# Nanobody recognition of adenine phosphoribosyltransferase

The target is adenine phosphoribosyltransferase, a purine salvage enzyme, from Clostridium botulinum. The binder is a nanobody of 116 residues.

Target sequence: MNLKEHIRVIENFPKEGISFKDVTTILQDGKVLNYTIDKLAENLKDKKIDKIVGPEARGFLFGTPLAYKLGVGFVPVRKKGKLPYETISCKYDLEYGQDELQIHKDSIKKGDKVAIVDDLLATGGTIASVVKLVEELGGEVVNVSFVIELTDLKGKDKLEGYDINSLVQYNI

Starting binder sequence: QLQLVESGGGLVQAGGSLRLSCTASGSSFMEGWFRQGPGKEREFVAVIDFLYGEIYYVDSVKGRFTISRDNAKNTLYLQMNSLKSEDTAVYYCAARSIAEPSKIYWGKGTRVTVSS

Predicted starting complex, target first:
Amino acid sequence: MNLKEHIRVIENFPKEGISFKDVTTILQDGKVLNYTIDKLAENLKDKKIDKIVGPEARGFLFGTPLAYKLGVGFVPVRKKGKLPYETISCKYDLEYGQDELQIHKDSIKKGDKVAIVDDLLATGGTIASVVKLVEELGGEVVNVSFVIELTDLKGKDKLEGYDINSLVQYNI
Amino acid sequence: QLQLVESGGGLVQAGGSLRLSCTASGSSFMEGWFRQGPGKEREFVAVIDFLYGEIYYVDSVKGRFTISRDNAKNTLYLQMNSLKSEDTAVYYCAARSIAEPSKIYWGKGTRVTVSS
């Protein structure tokens, strides 16, 4: 299956020069969704993952089925105030001043092998914060995986030293 | 080089409204408003992320401010309603361009003063 053919691309939306990548066409087709999750799982087959971690909201959409496929737990990362109970926080890169991201203190045990999953790698700021949260709890980030990568935005630069995988690449 | 020019600031009474505008000289994928009050650090106000169409607001302005964009005019707006004295600041337009995605371009700022 050629996954790019199943991603709706809307040229010059919402403005000239932007090519919007719509993943709802993956989510709403069970064959495409299964293929996508299977490909993400295949990239992790040799890593003995203990947990899948994903940020809200679209990281949940791919991270949870991946965790189910692998038979491991899924751990959400959410914006400040969305997770009740005991959490730790990491302030998002303040170049644009986003809210804090949080993870439950008891979600990752020291020495857990963790894969982080999201739908899209753009500038990498969100994912860099997720990595910090996992490592603060003593987890080992063994992979960071994405469905889509926008290579011109150079998000990989924020993830130097990590094993990074993306299923589909666009320049922008 | 991406250039940004703000307008629409001024003096307004508490409870009033203002609409800020920012005109860009080029293409960007992330646009937003920041503000810096007297003796304070610059803080995030609102952002439009065009890659997934998400809009974010700082908690203190949610329900009162609305960010929007007119693509035909290459103009970003901030509609500010129910203004409070704590909203007094210099407001800056900010953007990231595809050519230099790690770099934020800033406008010169427009002053908003909320009286009484």

The site on the target consists largely of loops, around P14 to I18, L94 to D99 and D119 to T123. Strands contribute F20, K79, D118 and L150, and helices add R58, L153 and K158.

All structures and binding effects described here are computed rather than measured. Each round makes one substitution in the parent sequence, the best binder up to that point. Numbering is sequential along each chain and follows no antibody scheme.

Round 1. Y52M is predicted to make the nanobody a looser binder than the parent sequence. A flexible thioether replaces the phenol, but neither design can be placed reliably on the target, so contacts offer no explanation.

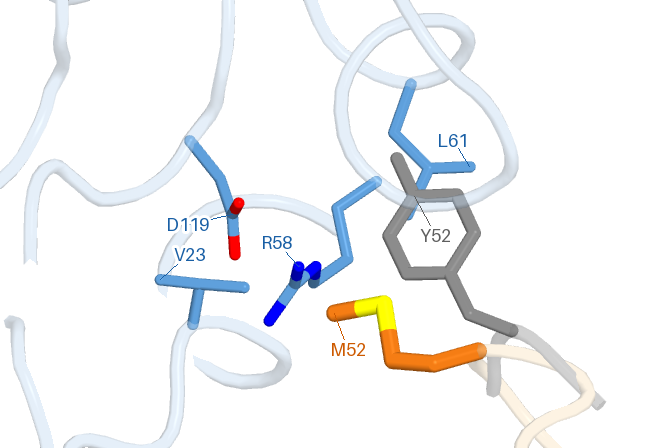
Y52M near target V23, R58, L61 and D119, with the old binder laid onto the new pose, the old side chain gray, the new one orange and target residues blue. These views use one predicted model apiece and draw its polar contacts as dashes; only those that persist from model to model count as bonds in the text.

Round 2. As a result of Y52F, predicted affinity decreases. Only the hydroxyl is removed, which suggests that it has some value, although the binding geometry is still uncertain. Tyrosine stays.

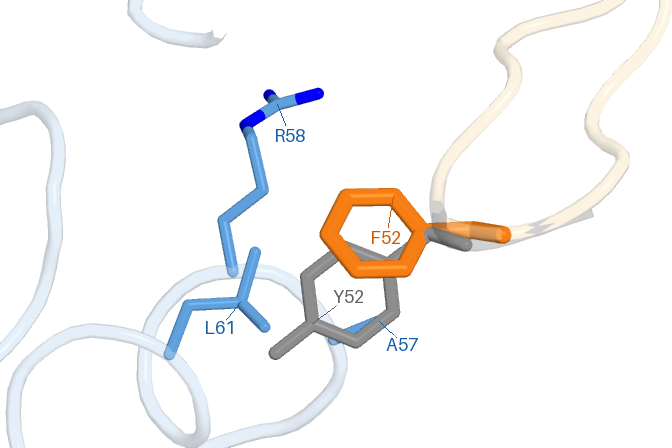
Y52F near target A57, R58 and L61, with the old binder laid onto the new pose.

Round 3. With G32D in place, the nanobody is expected to bind worse. Aspartate adds bulk and charge, but without a dependable pose neither can be blamed. Glycine is retained.

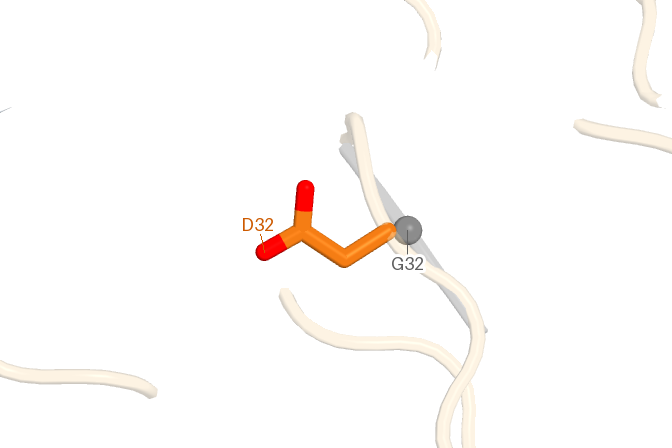
G32D, with the old binder laid onto the new pose and no target residue near enough to draw.

Round 4. M30K is strongly favorable for predicted binding and enters the parent sequence. The binder now takes a defined position, yet the lysine only grazes target Q98, too little contact to explain so large a gain.

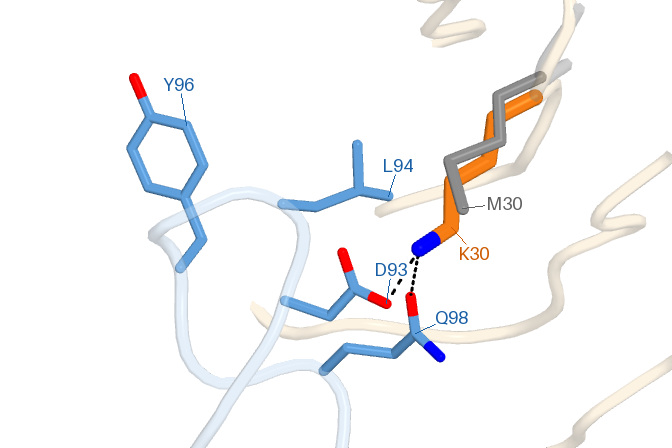
M30K with target D93, L94, Y96 and Q98.

Round 5. The computed outcome of L51W for engagement of the target is a loss. Leucine rests against target L150, while tryptophan also reaches I18, S19, A122, L153 and I172. Salt bridges form elsewhere, but binder F29 leaves target L153, and hydrogen bonds to target R58 and K79 disappear. The indole may displace its neighbors, and leucine stays.

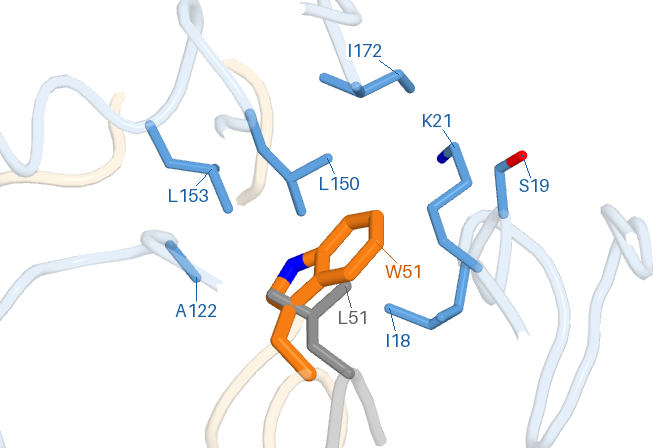
L51W with target I18, A122, L150, L153 and I172.

Round 6. For F29N, the prediction is sharply reduced binding. The phenyl ring lies against target T123 and L153, and with a small polar amide in its place the binder has no reliable pose. F29 appears to be a hydrophobic anchor and is kept.

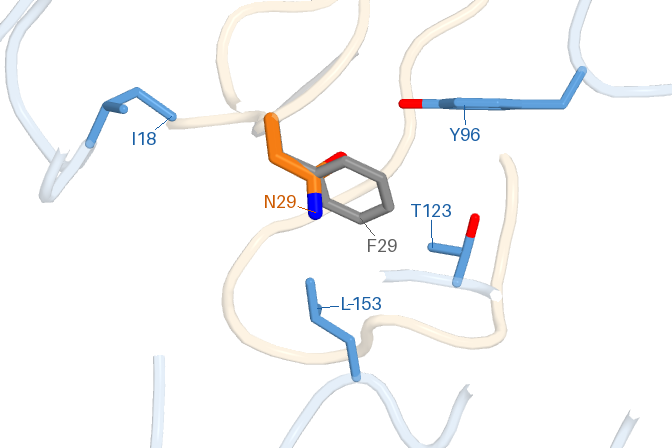
F29N with target I18, Y96, T123 and L153.

Round 7. R96M is expected to make the binder neither tighter nor looser. Arginine sits near the like charge of target K158. Methionine removes that pairing and touches target E95, while binder V47 meets target G97. These changes bring no net advantage, and the parent sequence stands.

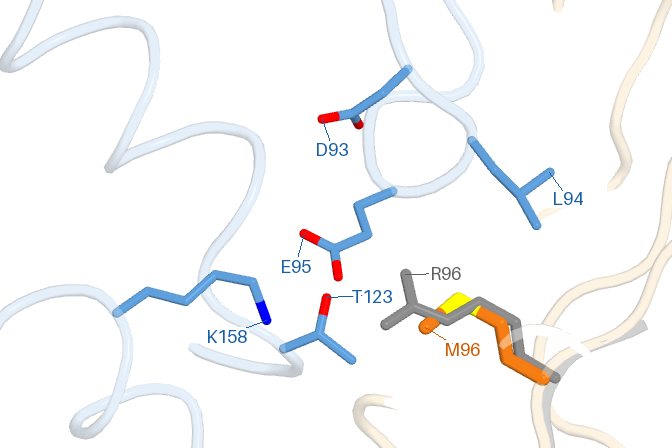
R96M with target L94, E95 and K158.

Round 8. As a result of E31F, modelled affinity decreases. Glutamate only brushes target K15, and phenylalanine finds little more at K15 and Y96. Binder S28 and R69 lose contact with K15 as N74 gains a hydrogen bond to it. This rearrangement may be the cost, and glutamate stays.

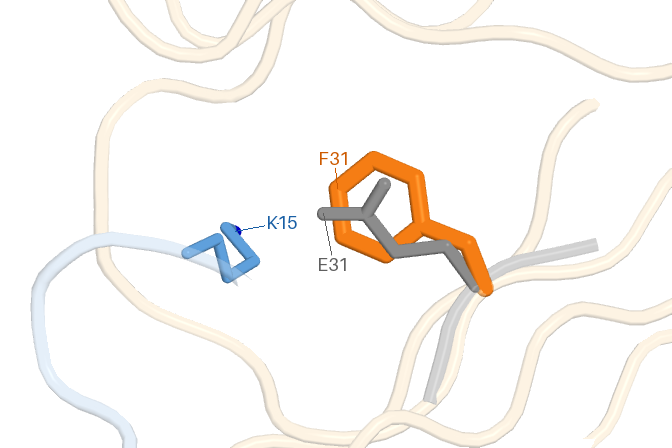
E31F with target K15.

Round 9. With G53A in place, the nanobody is predicted to bind better, and the variant becomes the parent sequence. Glycine scarcely reaches target F20, whereas the added methyl packs against its ring, plausibly filling a small gap. Binder K30 also gains a salt bridge to target E95. The improvement comes although binder Y52 loses contacts with target R58 and A122, and binder Y56 its hydrogen bond to target K79.

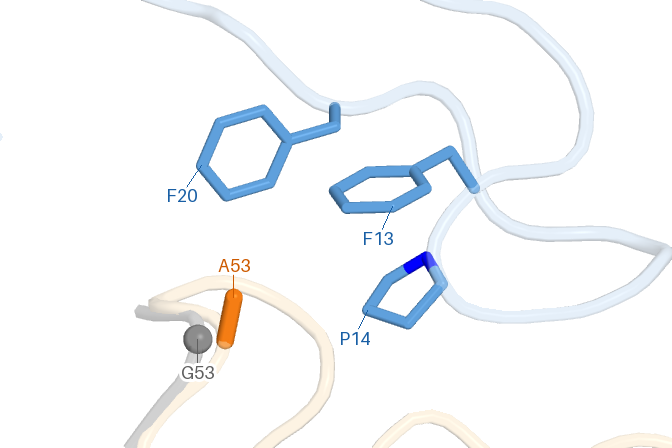
G53A with target F13, P14 and F20.

Round 10. R96H is neutral for predicted binding and is not adopted. The arginine now forms a salt bridge with target E95 and lies against Y96, still near K158. Histidine keeps the packing and hydrogen-bonds to Y96, but E95 loses its bridges to both binder positions 96 and 30. Those ion pairs therefore seem replaceable.

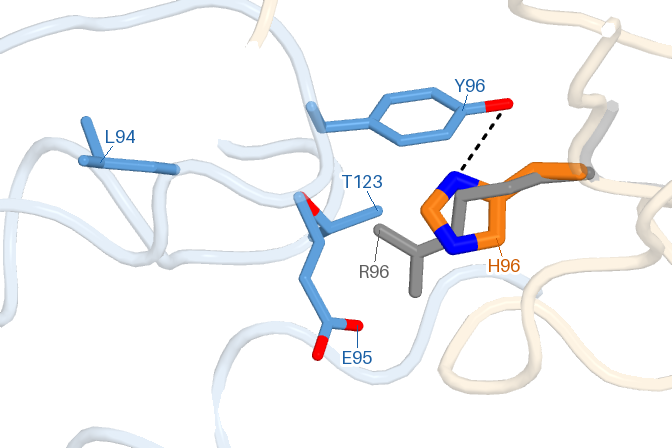
R96H with target L94, E95, Y96 and T123.

Round 11. The modelled outcome of P101F is a loss of binding. Proline contacts target L153, and phenylalanine extends this to D152. The added contact does not explain the decline, though proline's restraint on the binder loop may matter. Proline is retained.

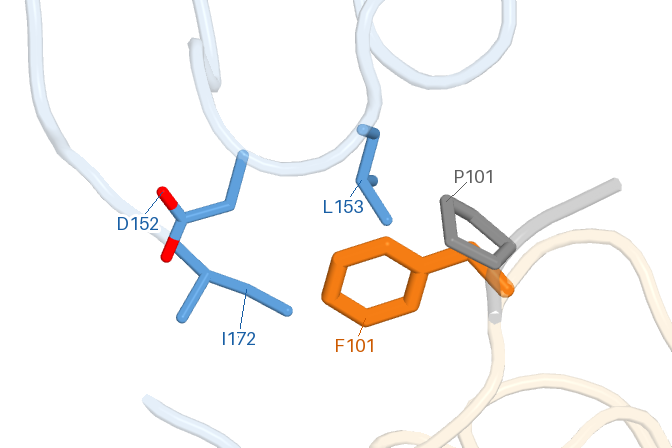
P101F with target D152, L153 and I172.

Round 12. F50L is predicted to reduce binding and is set aside. Both side chains touch target P14, K15 and I18, but a flat ring may cover this loop better. Binder F34 also parts from target Y96, and new polar contacts from binder S28 and E31 to target K15 apparently fail to compensate.

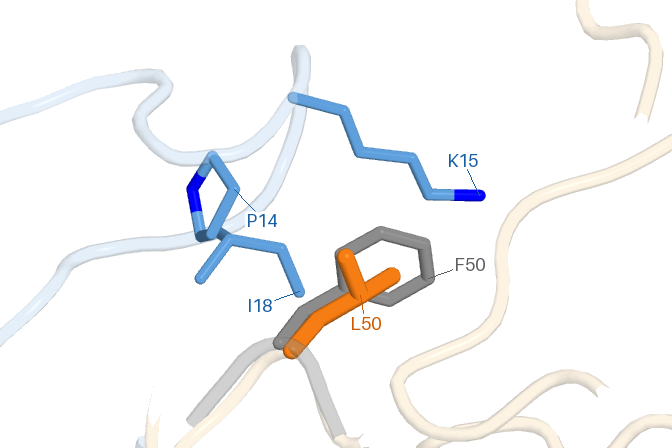
F50L with target P14, K15 and I18.

Round 13. L51F is expected to make a looser binder. The ring keeps leucine's contact with target L150 and adds I18 and L153, while binder K30 loses its bridge to target E95. As with tryptophan, an aromatic group touches more and fares worse, which suggests limited room. Leucine remains.

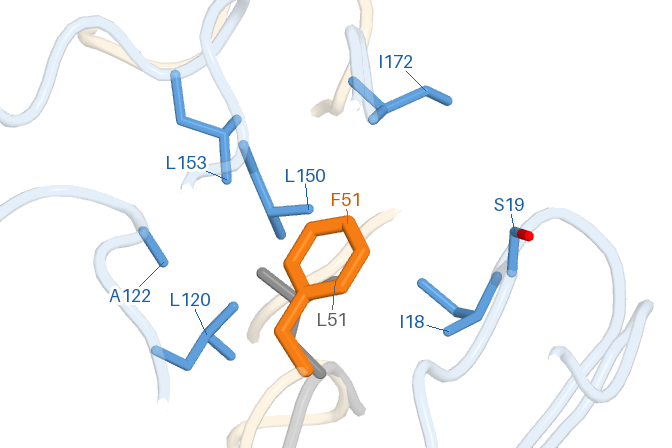
L51F with target I18, L150 and L153.

Round 14. As a result of K30L, computed affinity falls steeply. Lysine pairs with target E95 and lies along Y96, whereas the leucine variant cannot be placed with confidence. Methionine behaves similarly, so the position seems to need more than an apolar chain. Lysine is kept.

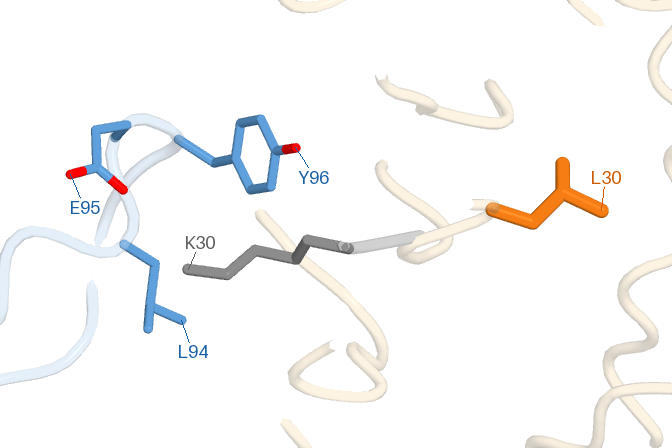
K30L near target L94, E95 and Y96, with the variant laid onto the earlier design's pose.

Round 15. With S28Y in place, the nanobody is predicted to bind about as well, and serine stays. Both residues make a backbone hydrogen bond to target K15, which probably explains the tolerance. The salt bridges from binder K30 and R96 to target E95 again vanish without an evident penalty.

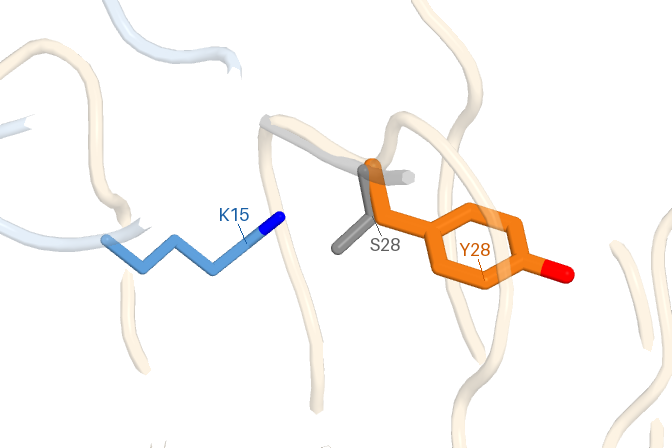
S28Y with target K15.

Round 16. Y52R is favorable for modelled binding and joins the parent sequence. Tyrosine lies against target R58 and L120 and hydrogen-bonds to the L120 backbone. Arginine preserves both interactions with L120 and adds salt bridges to target D118 and D119, which presumably outweigh repulsion from R58. Binder L51 also gains contact with target I18.

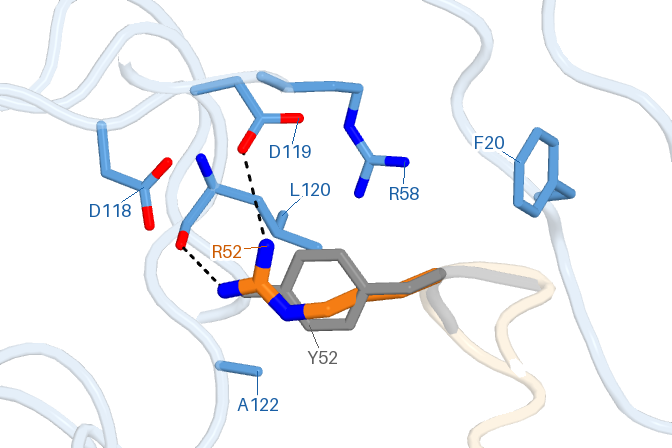
Y52R with target R58, D118, D119 and L120.

Round 17. The predicted outcome of Y56R is essentially no change in binding. Tyrosine rests on target K79. Arginine forms a salt bridge with target D99 but brings its charge close to K79, so attraction and repulsion may cancel. The parent sequence stands.

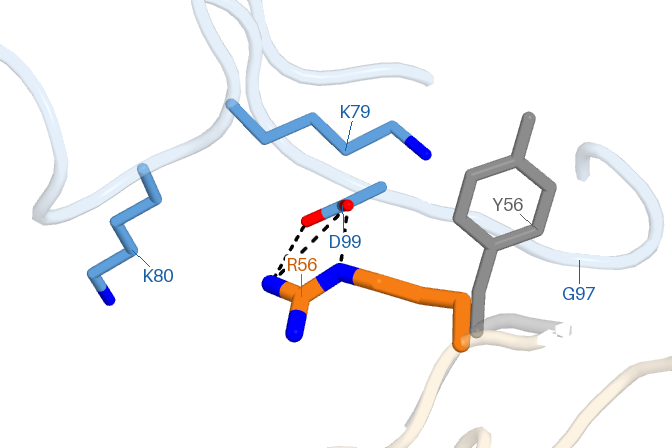
Y56R with target K79, K80, G97 and D99.

Round 18. For Y56N, the prediction is no appreciable effect on binding. Packing against target K79 gives way to a hydrogen bond with the same residue, apparently an even exchange. Tyrosine is retained.

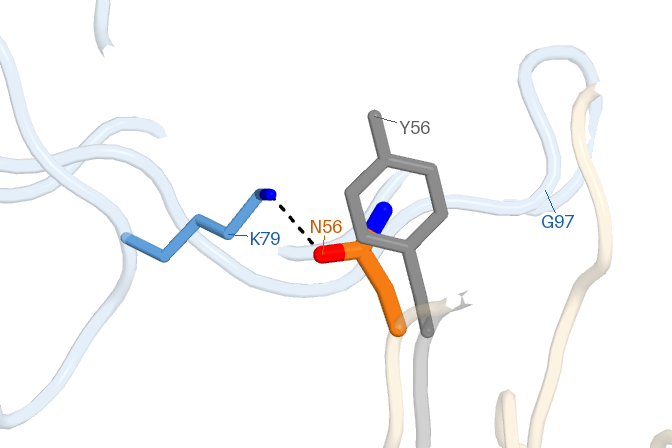
Y56N with target K79 and G97.

The best design of the series carries M30K, G53A and Y52R. Its predicted binding is far better than that of the start, although its interface is modelled with only moderate confidence.

Final binder sequence: QLQLVESGGGLVQAGGSLRLSCTASGSSFKEGWFRQGPGKEREFVAVIDFLRAEIYYVDSVKGRFTISRDNAKNTLYLQMNSLKSEDTAVYYCAARSIAEPSKIYWGKGTRVTVSS

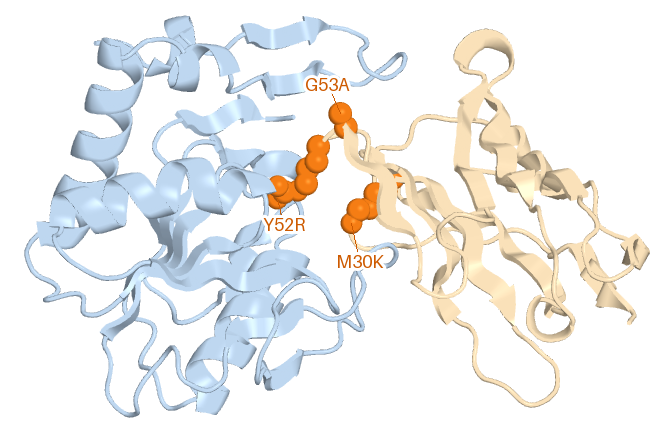
The whole final complex, with the target pale blue, the binder pale orange and the side chains that differ from the start as orange spheres.

The predictions favor a binder with closely fitted hydrophobic side chains: F29 against target T123 and L153, F50 against P14, K15 and I18, L51 against I18 and L150, A53 against F20, and P101 against L153. Target Y96 is surrounded by binder K30, F34, V47, A94, R96 and I104, although most of these positions are untested.

They also favor positive side chains at binder positions 30 and 52. R52 reaches the target's acidic pair, D118 and D119. K30 gives the largest gain, but in the final model it lies against target Y96 without the salt bridge to E95, so that bridge alone cannot account for its value. Binder positions 28, 56 and 96 tolerate the substitutions tried.

The changes to avoid, according to the predictions, are above all asparagine at binder position 29 and apolar residues at 30, followed by aromatic rings at 31, 51 or 101, leucine at 50 and, on the evidence of uncertain poses, aspartate at 32 or apolar residues at 52. Additional contacts alone are a poor guide at this site, where matching size and charge appears to count for more.